# Antibody replacements against sulfur carrier protein ThiS

The target, bacterial sulfur carrier protein ThiS: MKIRVNGEERETAEGTTVAGLLEELAVKARGIAVDLNGEVVPRSAHRTTVLREGDAVEIVRMVGGG

The starting Fv, numbered sequentially along each chain: VH: QVQLQQWGAGLLKPSETLSLTCAVYGGSFRSQYWSWIRQPPGKGLEWIGEIYHSGSTNYNPSLKSRVTMSVDTSKNQFSLKVSSVTAADTAVYFCARNHFINYPMDVWGKGTTVTVSS VL: QSVLTQPPSASGTPGQRVSISCSGSSSNIGDDNVWWYQQLPGTAPKLLIFNDNRRPSGVPDRFSGSKSGTSASLAISGLRSEDEADYYCAAWDDSLRAYVFGTGTKVTVL

Predicted starting complex, target first:
């Protein structure tokens, strides 16, 4: 299936979770925030949030002052 | 393909404020981090910081007290200010796209030479 | 004290293999990805290796990266005169909350 991550198109397997995507990208969940289609996905929901065709994911650093 | 064009004053006196701007062409300004990096003559690279299109920033602790970055999303531009410059701030300054998830600092500007007089 | 340490120079003859080390710590290389940059004289750095061992499109396969523990290595096989440049490793340092660059290695082709 096709998704968009930080503005770029990416292919991933059907049923991939947010946690699975982070593993594919070699990104540690610590110190980041995930936005899915304009809504924050809390770290506790990364393993249970399933991605769908055409989803827009934004992965950002959690930094003070921002 | 993404291209970066940068500009700003290249000659400063001590205590002045360094001000540089970088314009982004040929790609998305949103959903990317935008970095400034500097390189003193004959020396290595130093990351100054990054800014997101929201205005959220992350600065190198070594420079944080003197650095301010900003964005102008209507112009696809981001800017660097470094206050209270000294001769130690003499360097080539680069802007770069930071695809921190995919390709950190994968597209670079050509650099701006900034000299702080003694 | 630099956070990521590289040898100041390395050299080889055309066709030889040159390796460049990058020594870090558990707060950077030991816990995060490593990138490598090539800087030809008078130019901006160019991304050479990302995520430890991957090459961007257009980078020849004679460039390879590896990582073990808190150290990383860049290898250049089939050394060519155009490989004469400065090479920098880079990583995110979680303790500093900053990207850090290695001290740089000048590669000379003899």
């Amino acid at each position: 299936m096709k998704i968009r991550v930080n503005g770029e198109e990416r292919e991933t397997a059907e049923g991939t979770t947010v946690a699975g995507l982070l593993e594919e990208l070699a990104v540690k969940a610590r110190g980041i925030a995930v936005d899915l289609n304009g809504e924050v996905v809390p770290r506790s929901a990364h393993r249970t949030t399933v991605l769908r065709e055409g989803d827009a994911v934004e992965i950002v650093r959690m930094v003070g002052g921002g | 393909q993404v291209q970066l064009q940068q500009w700003g004053a290249g000659l400063l006196k001590p205590s002045e404020t360094l001000s540089l701007t970088c314009a982004v062409y040929g790609g998305s300004f949103r959903s990317q981090y935008w970095s400034w990096i500097r390189q003193p003559p004959g020396k290595g690279l130093e990351w100054i910081g990054e800014i997101y299109h929201s205005g959220s920033t992350n600065y190198n602790p070594s420079l944080k007290s003197r650095v301010t970055m900003s964005v102008d999303t209507s112009k696809n531009q981001f800017s660097l200010k470094v206050s209270s410059v000294t001769a130690a701030d003499t360097a080539v300054y680069f802007c770069a796209r930071n695809h921190f998830i995919n390709y950190p600092m994968d597209v670079w500007g050509k650099g701006t030479t900034v000299t702080v007089s003694s | 004290q630099s956070v990521l340490t590289q040898p100041p120079s390395a050299s080889g003859t055309p066709g030889q293999r040159v390796s460049i080390s990058c020594s870090g710590s558990s707060s950077n290389i030991g816990d995060d990805n490593v990138w490598w940059y090539q800087q030809l004289p008078g130019t901006a750095p160019k991304l050479l290796i990302f995520n430890d061992n991957r090459r961007p499109s257009g980078v020849p396969d004679r460039f390879s990266g590896s990582k073990s523990g808190t150290s990383a290595s860049l290898a250049i096989s089939g050394l060519r005169s155009e490989d004469e440049a400065d090479y920098y490793c880079a990583a995110w340092d979680d303790s500093l909350r900053a990207y850090v660059f290695g001290t740089g290695t000048k590669v000379t082709v003899l």

All structures and binding outcomes here are computed rather than measured.

## Design 1: heavy p.Tyr52Asp/p.Ser56Asp

With heavy p.Tyr52Asp/p.Ser56Asp, predicted affinity for the target worsens. In CDR-H2, heavy Tyr52 hydrogen-bonds to target Glu58 and rests against Val60, while heavy Ser56 only grazes target Val63 and Gly66. The variant has no reliable pose, so its contacts are unknown. Replacing a hydrogen-bonding ring with an acid beside a glutamate plausibly hurts. The starting design remains the incumbent.

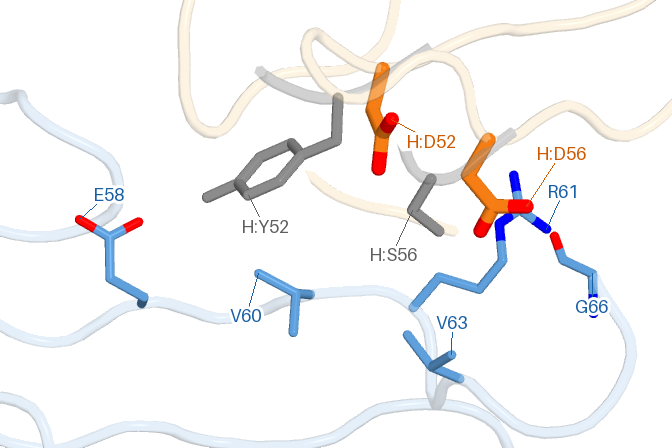
Heavy p.Tyr52Asp/p.Ser56Asp, with old side chains in gray, new ones in orange, and target Glu58, Val60, Arg61, Val63 and Gly66 in blue. Each close-up shows one of several predicted models, with close polar atoms joined by dashes; the description keeps to bonds found in a majority of the models.

## Design 2: heavy p.Ser31Tyr / light p.Asp32Gln

Against the incumbent, heavy p.Ser31Tyr / light p.Asp32Gln wins on predicted affinity. In CDR-H1, heavy Ser31 touches target Asn6 and hydrogen-bonds to Glu58. Tyrosine instead spreads across target Asn6, Gly7 and Glu58, with a backbone hydrogen bond to Asn6. In CDR-L1, light Asp32 has no lasting contact, whereas glutamine lies against target Lys28.

Light Asp31 switches its salt bridge from target Lys28 to Arg30, which also pairs with light Asp94, and heavy Phe100 leaves target Val60. Broader packing may explain the gain, though neither replacement can take sole credit. Both carry forward.

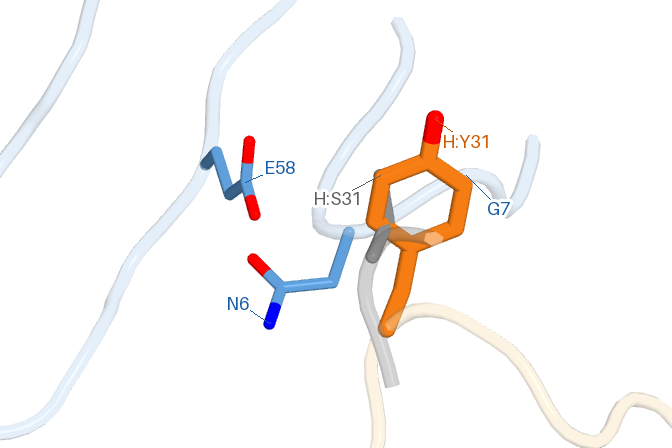
Heavy p.Ser31Tyr with target Asn6, Gly7 and Glu58.

## Design 3: heavy p.Tyr31Asp/p.Tyr52Asp

If heavy p.Tyr31Asp/p.Tyr52Asp is made, binding is expected to be far poorer. Both tyrosines contact target Glu58, and between them they also cover Asn6, Gly7 and Val60. With the aspartates, the binder cannot be placed with confidence. Lost aromatic surface and repulsion from target Glu58 are likely causes.

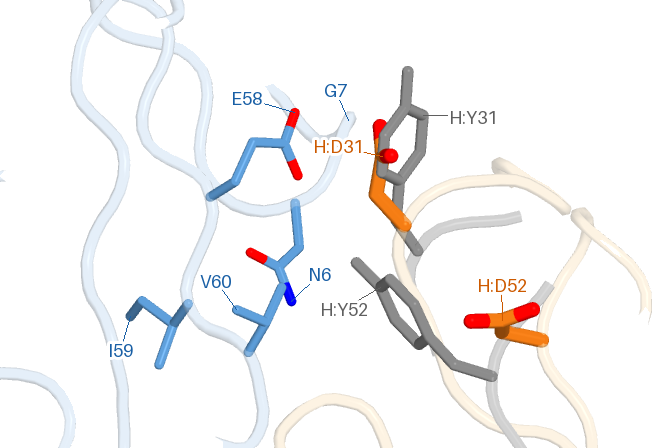
Heavy p.Tyr31Asp/p.Tyr52Asp with target Asn6, Gly7, Glu58, Ile59 and Val60.

## Design 4: heavy p.Ile101Thr

With heavy p.Ile101Thr, modelled affinity falls. In CDR-H3, heavy Ile101 sits against target Ile59, while threonine meets Val60 and Arg61 instead. Light Tyr99 loses its hydrogen bond to target Arg61. New contacts elsewhere, including a salt bridge from heavy Arg97 to target Glu8, do not compensate. A smaller, polar side chain probably suits this hydrophobic spot less well.

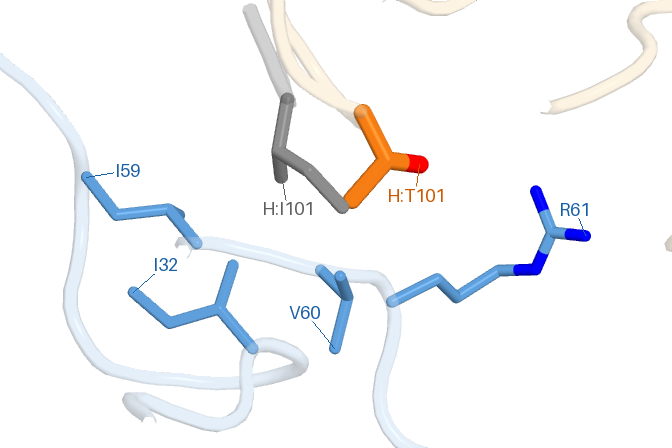
Heavy p.Ile101Thr with target Ile32, Ile59, Val60 and Arg61.

## Design 5: heavy p.His53Asn/p.Asn58Asp

Against the incumbent, heavy p.His53Asn/p.Asn58Asp loses on predicted affinity. Both CDR-H2 positions are peripheral. Heavy residue 53 gives up a faint contact with target Glu58, and heavy residue 58 skims target Arg61 before and after. Heavy Tyr31 loses its backbone hydrogen bond to target Asn6, while heavy Phe100 regains target Val60. These small shifts do not clearly explain the loss.

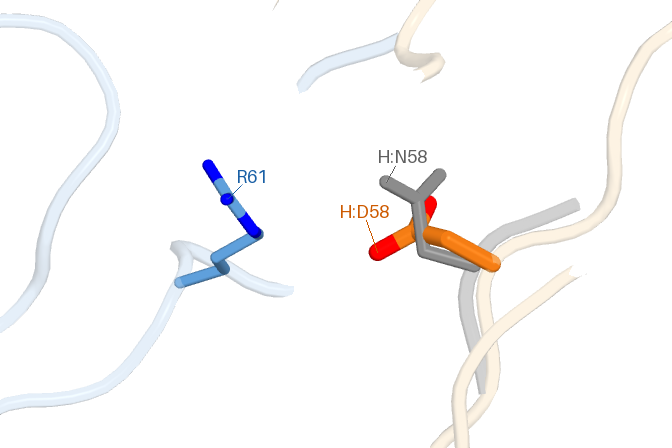
Heavy p.Asn58Asp with target Arg61.

## Design 6: heavy p.Ile101Thr / light p.Gln32Glu

If heavy p.Ile101Thr / light p.Gln32Glu is made, binding is predicted to be poorer. Heavy residue 101 trades its packing against target Ile59 for a glancing contact with Leu25. Light Glu32 hardly reaches target Lys28, where glutamine packs, and light Asp31 loses its salt bridge to target Arg30. Placing an acid near a lysine evidently does not guarantee an ion pair. Since the threonine already loses alone, the glutamate's share is uncertain.

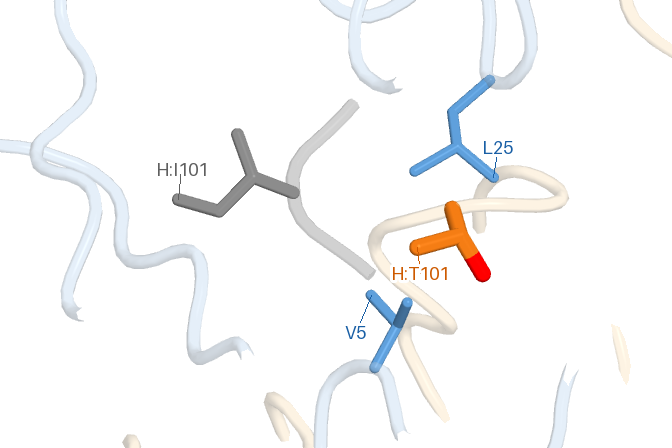
Heavy p.Ile101Thr with target Val5 and Leu25, the old binder laid onto the new pose.

## Design 7: heavy p.Tyr31Asn

With heavy p.Tyr31Asn, computed affinity worsens. Asparagine keeps the packing and backbone hydrogen bond at target Asn6 but no longer covers Gly7 or Glu58. Heavy His99 adds packing against target Glu8 without making up the difference. This single replacement isolates heavy position 31 and suggests that the tyrosine ring's reach matters.

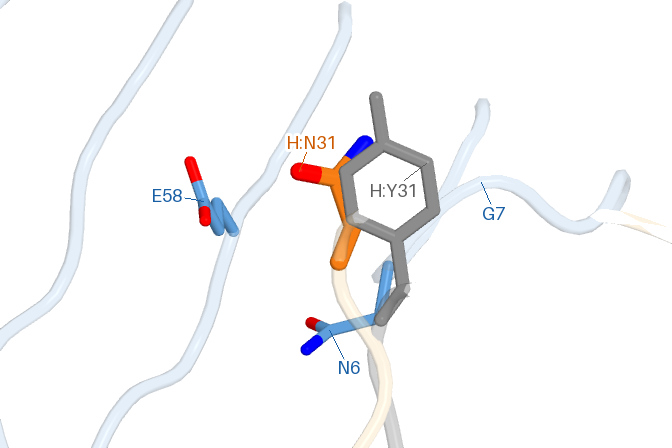
Heavy p.Tyr31Asn with target Asn6, Gly7 and Glu58.

## Design 8: heavy p.Tyr31His/p.Ser56Ile

Against the incumbent, heavy p.Tyr31His/p.Ser56Ile loses on modelled affinity. Histidine retains the tyrosine's partners and adds a hydrogen bond to target Glu58. Isoleucine, like serine, merely brushes target Val63. Other contacts appear at target Glu8, Leu25 and Ala26, but light Tyr99 loses its hydrogen bond to target Arg61, as in design 4. That loss may matter, though the contacts leave the cause unsettled.

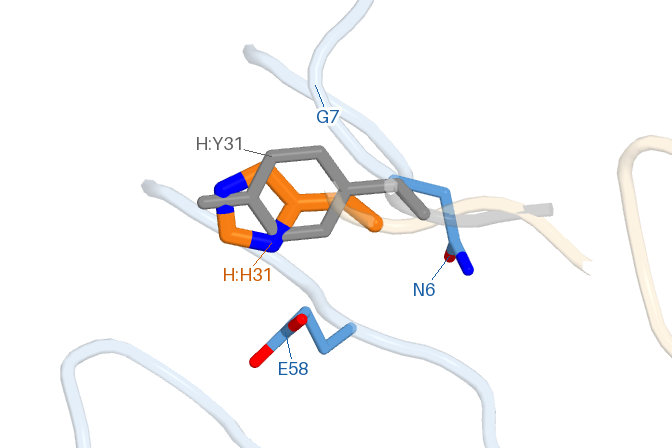
Heavy p.Tyr31His with target Asn6, Gly7 and Glu58.

## Design 9: light p.Arg97Glu

If light p.Arg97Glu is made, binding is expected to be poorer. In CDR-L3, light Arg97 hydrogen-bonds to the backbone of target Met62, while glutamate finds no stable partner. Arginine can donate to a backbone carbonyl, which a charged glutamate side chain cannot. The penalty could come from the lost bond, the reversed charge or both.

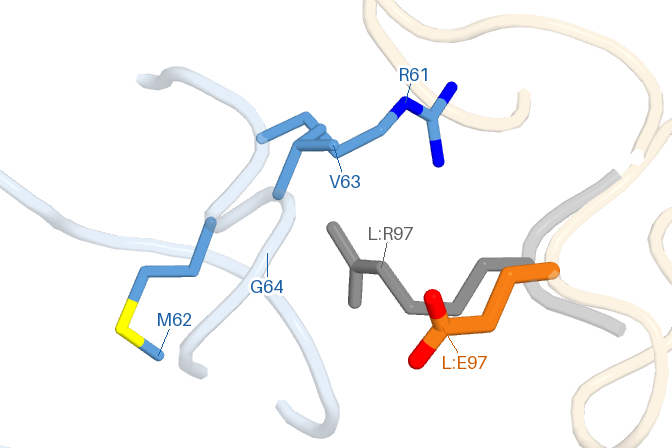
Light p.Arg97Glu with target Arg61, Met62, Val63 and Gly64.

## Design 10: heavy p.Tyr33Glu

With heavy p.Tyr33Glu, predicted affinity drops sharply. In CDR-H1, heavy Tyr33 lies against target Val60 and Arg61 and hydrogen-bonds to the latter's backbone. The glutamate variant yields no trustworthy pose. An acid might seem a good match for arginine, but this stretch of strand appears to need the ring's packing and hydrogen bond more than an opposite charge.

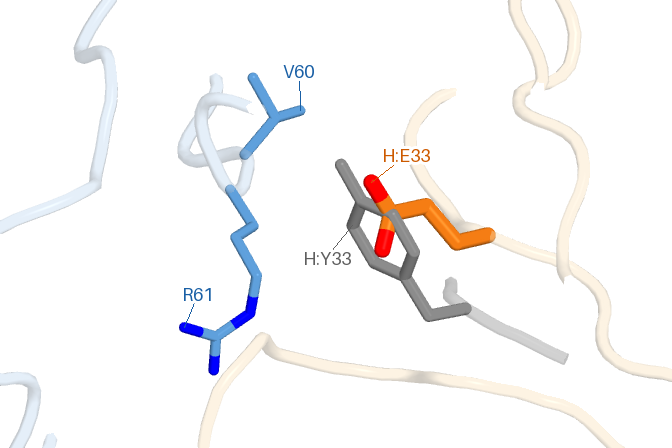
Heavy p.Tyr33Glu with target Val60 and Arg61.

## Design 11: heavy p.Asn102Lys

Against the incumbent, heavy p.Asn102Lys wins on predicted affinity. Neither side chain at this CDR-H3 position holds a consistent target contact in this comparison. Heavy Phe100 regains target Val60, and heavy Tyr31 loses its backbone hydrogen bond to target Asn6. The contacts offer no clear explanation, although loop adjustment or longer-range attraction is possible. The lysine carries forward.

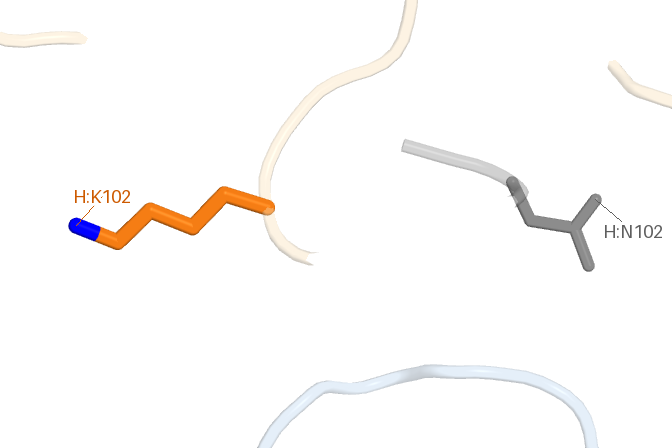
Heavy p.Asn102Lys, the old binder laid onto the new pose, with no target residue near enough to draw.

## Design 12: heavy p.His53Tyr / light p.Asp94Phe

If heavy p.His53Tyr / light p.Asp94Phe is made, binding is predicted to be better. Heavy residue 53 only grazes target Glu58 either way. In CDR-L3, light residue 94 gives up its salt bridge to target Arg30 but still packs against it, now joined by light Asp31. An aromatic face can sit favorably against arginine, which may explain the gain, but the replacements are not separated here. Both enter the incumbent.

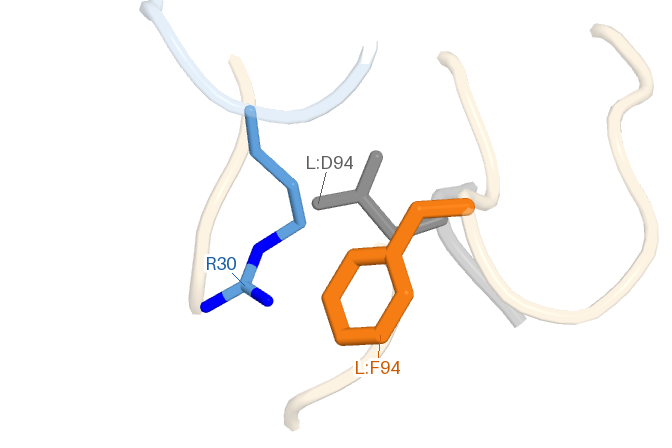
Light p.Asp94Phe with target Arg30.

## Design 13: heavy p.Ser54Arg/p.Ile101Val

With heavy p.Ser54Arg/p.Ile101Val, modelled affinity is roughly maintained. In CDR-H2, heavy Ser54 has no regular partner, whereas arginine forms a salt bridge with target Glu58. Heavy Ile101 now contacts target Asn6, Leu25 and Ile59, while valine contacts Val27 and Ile59. Heavy Tyr33 gains packing against target Val60. The replacements may both be neutral or may offset each other. Neither is kept.

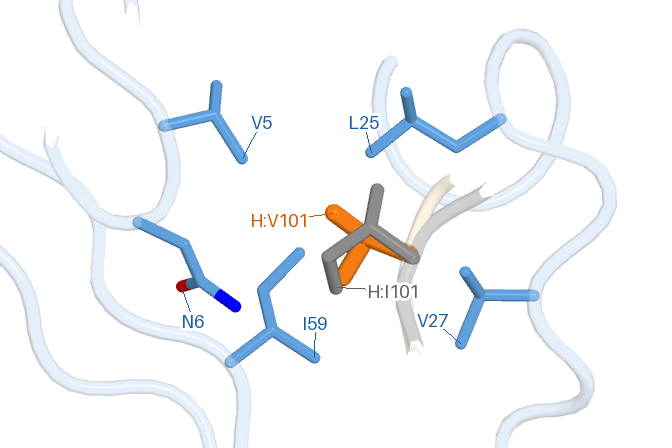
Heavy p.Ile101Val with target Val5, Asn6, Leu25, Val27 and Ile59.

## Design 14: heavy p.Tyr52Asn

Against the incumbent, heavy p.Tyr52Asn loses on computed affinity. Tyrosine hydrogen-bonds to target Glu58 and packs against both Glu58 and Val60, and the shorter asparagine sustains none of this. Because even a neutral replacement loses, the earlier aspartate designs probably suffer from the missing tyrosine as well as any repulsion.

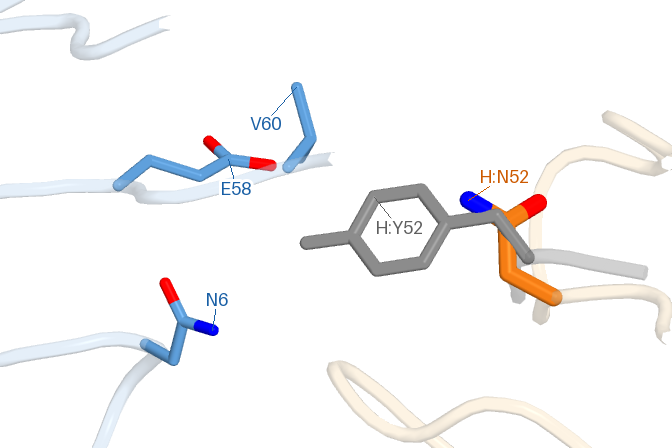
Heavy p.Tyr52Asn with target Asn6, Glu58 and Val60.

## Design 15: heavy p.Ser54Arg / light p.Arg97Asn

If heavy p.Ser54Arg / light p.Arg97Asn is made, binding is expected to be comparable. Heavy Arg54 again adds a salt bridge to target Glu58, while light Asn97 loses the hydrogen bond to the target Met62 backbone. One may balance the other, or a neutral residue at light position 97 may simply cost less than glutamate. The incumbent stays.

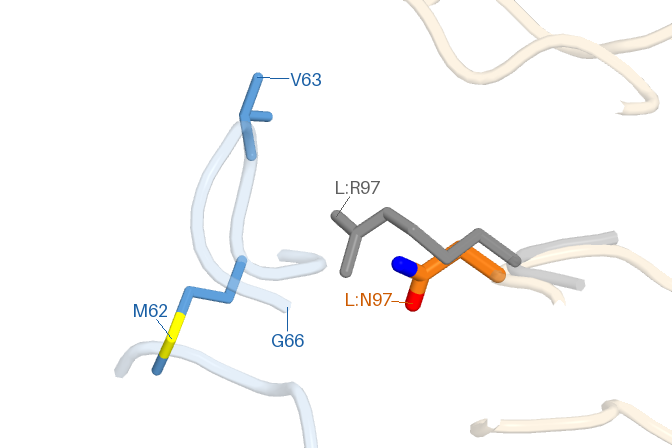
Light p.Arg97Asn with target Met62, Val63 and Gly66.

## Design 16: light p.Gln32Glu/p.Phe94Asp

With light p.Gln32Glu/p.Phe94Asp, predicted affinity worsens. Glutamate again reduces the packing against target Lys28 to a faint touch. Aspartate restores a salt bridge to target Arg30, but packing there by light residues 94 and 31 disappears. Heavy Glu50 also loses its salt bridge to target Arg61. Packing seems to serve this target loop better than extra acids do, though neither replacement is isolated. Both are discarded.

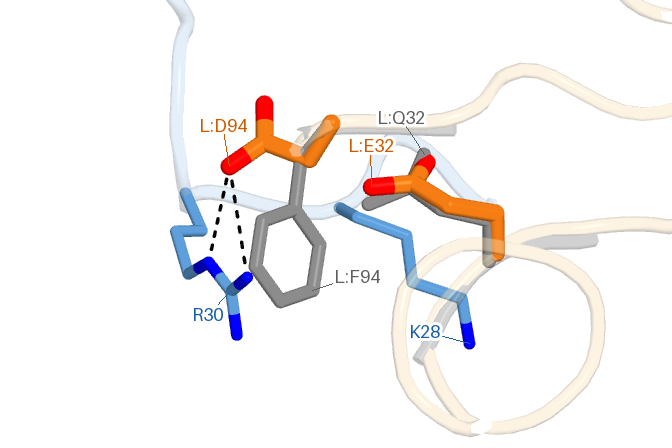
Light p.Gln32Glu/p.Phe94Asp with target Lys28 and Arg30.

## The resulting binder

Design 12 is the best overall, with predicted binding far better than the start. It carries heavy p.Ser31Tyr/p.His53Tyr/p.Asn102Lys and light p.Asp32Gln/p.Asp94Phe.

Its sequence: VH: QVQLQQWGAGLLKPSETLSLTCAVYGGSFRYQYWSWIRQPPGKGLEWIGEIYYSGSTNYNPSLKSRVTMSVDTSKNQFSLKVSSVTAADTAVYFCARNHFIKYPMDVWGKGTTVTVSS VL: QSVLTQPPSASGTPGQRVSISCSGSSSNIGDQNVWWYQQLPGTAPKLLIFNDNRRPSGVPDRFSGSKSGTSASLAISGLRSEDEADYYCAAWDFSLRAYVFGTGTKVTVL

Its interface is confidently modelled. In this complex, heavy Lys102 forms a salt bridge with target Glu8, a possible reason for the gain in design 11.

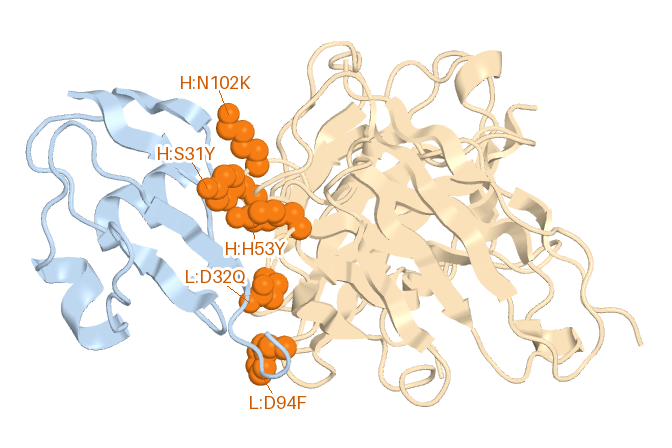
The whole final complex, with the target pale blue, the binder pale orange and side chains that differ from the start as orange spheres.

## What ThiS wants from a binder

The predictions favor aromatic coverage of the target strand from Glu58 to Arg61. Tyrosines at heavy positions 31, 33 and 52 each have support from a single replacement. Heavy position 101 prefers a branched hydrophobic side chain against target Ile59, alongside heavy Phe100. Heavy Glu50, light Trp92 and light Tyr99 surround target Arg61, although they are not tested directly.

Around this core, the models favor heavy Lys102 near target Glu8 and light Arg97 at the target Met62 backbone. At target Lys28 and Arg30, they favor neutral packing from light Gln32 and Phe94, on the evidence of paired replacements.

The changes to avoid are short polar or acidic substitutes for the three tyrosines, threonine at heavy position 101 and added acids generally: every design that introduces one is predicted to bind worse, even when it sits beside a basic target residue.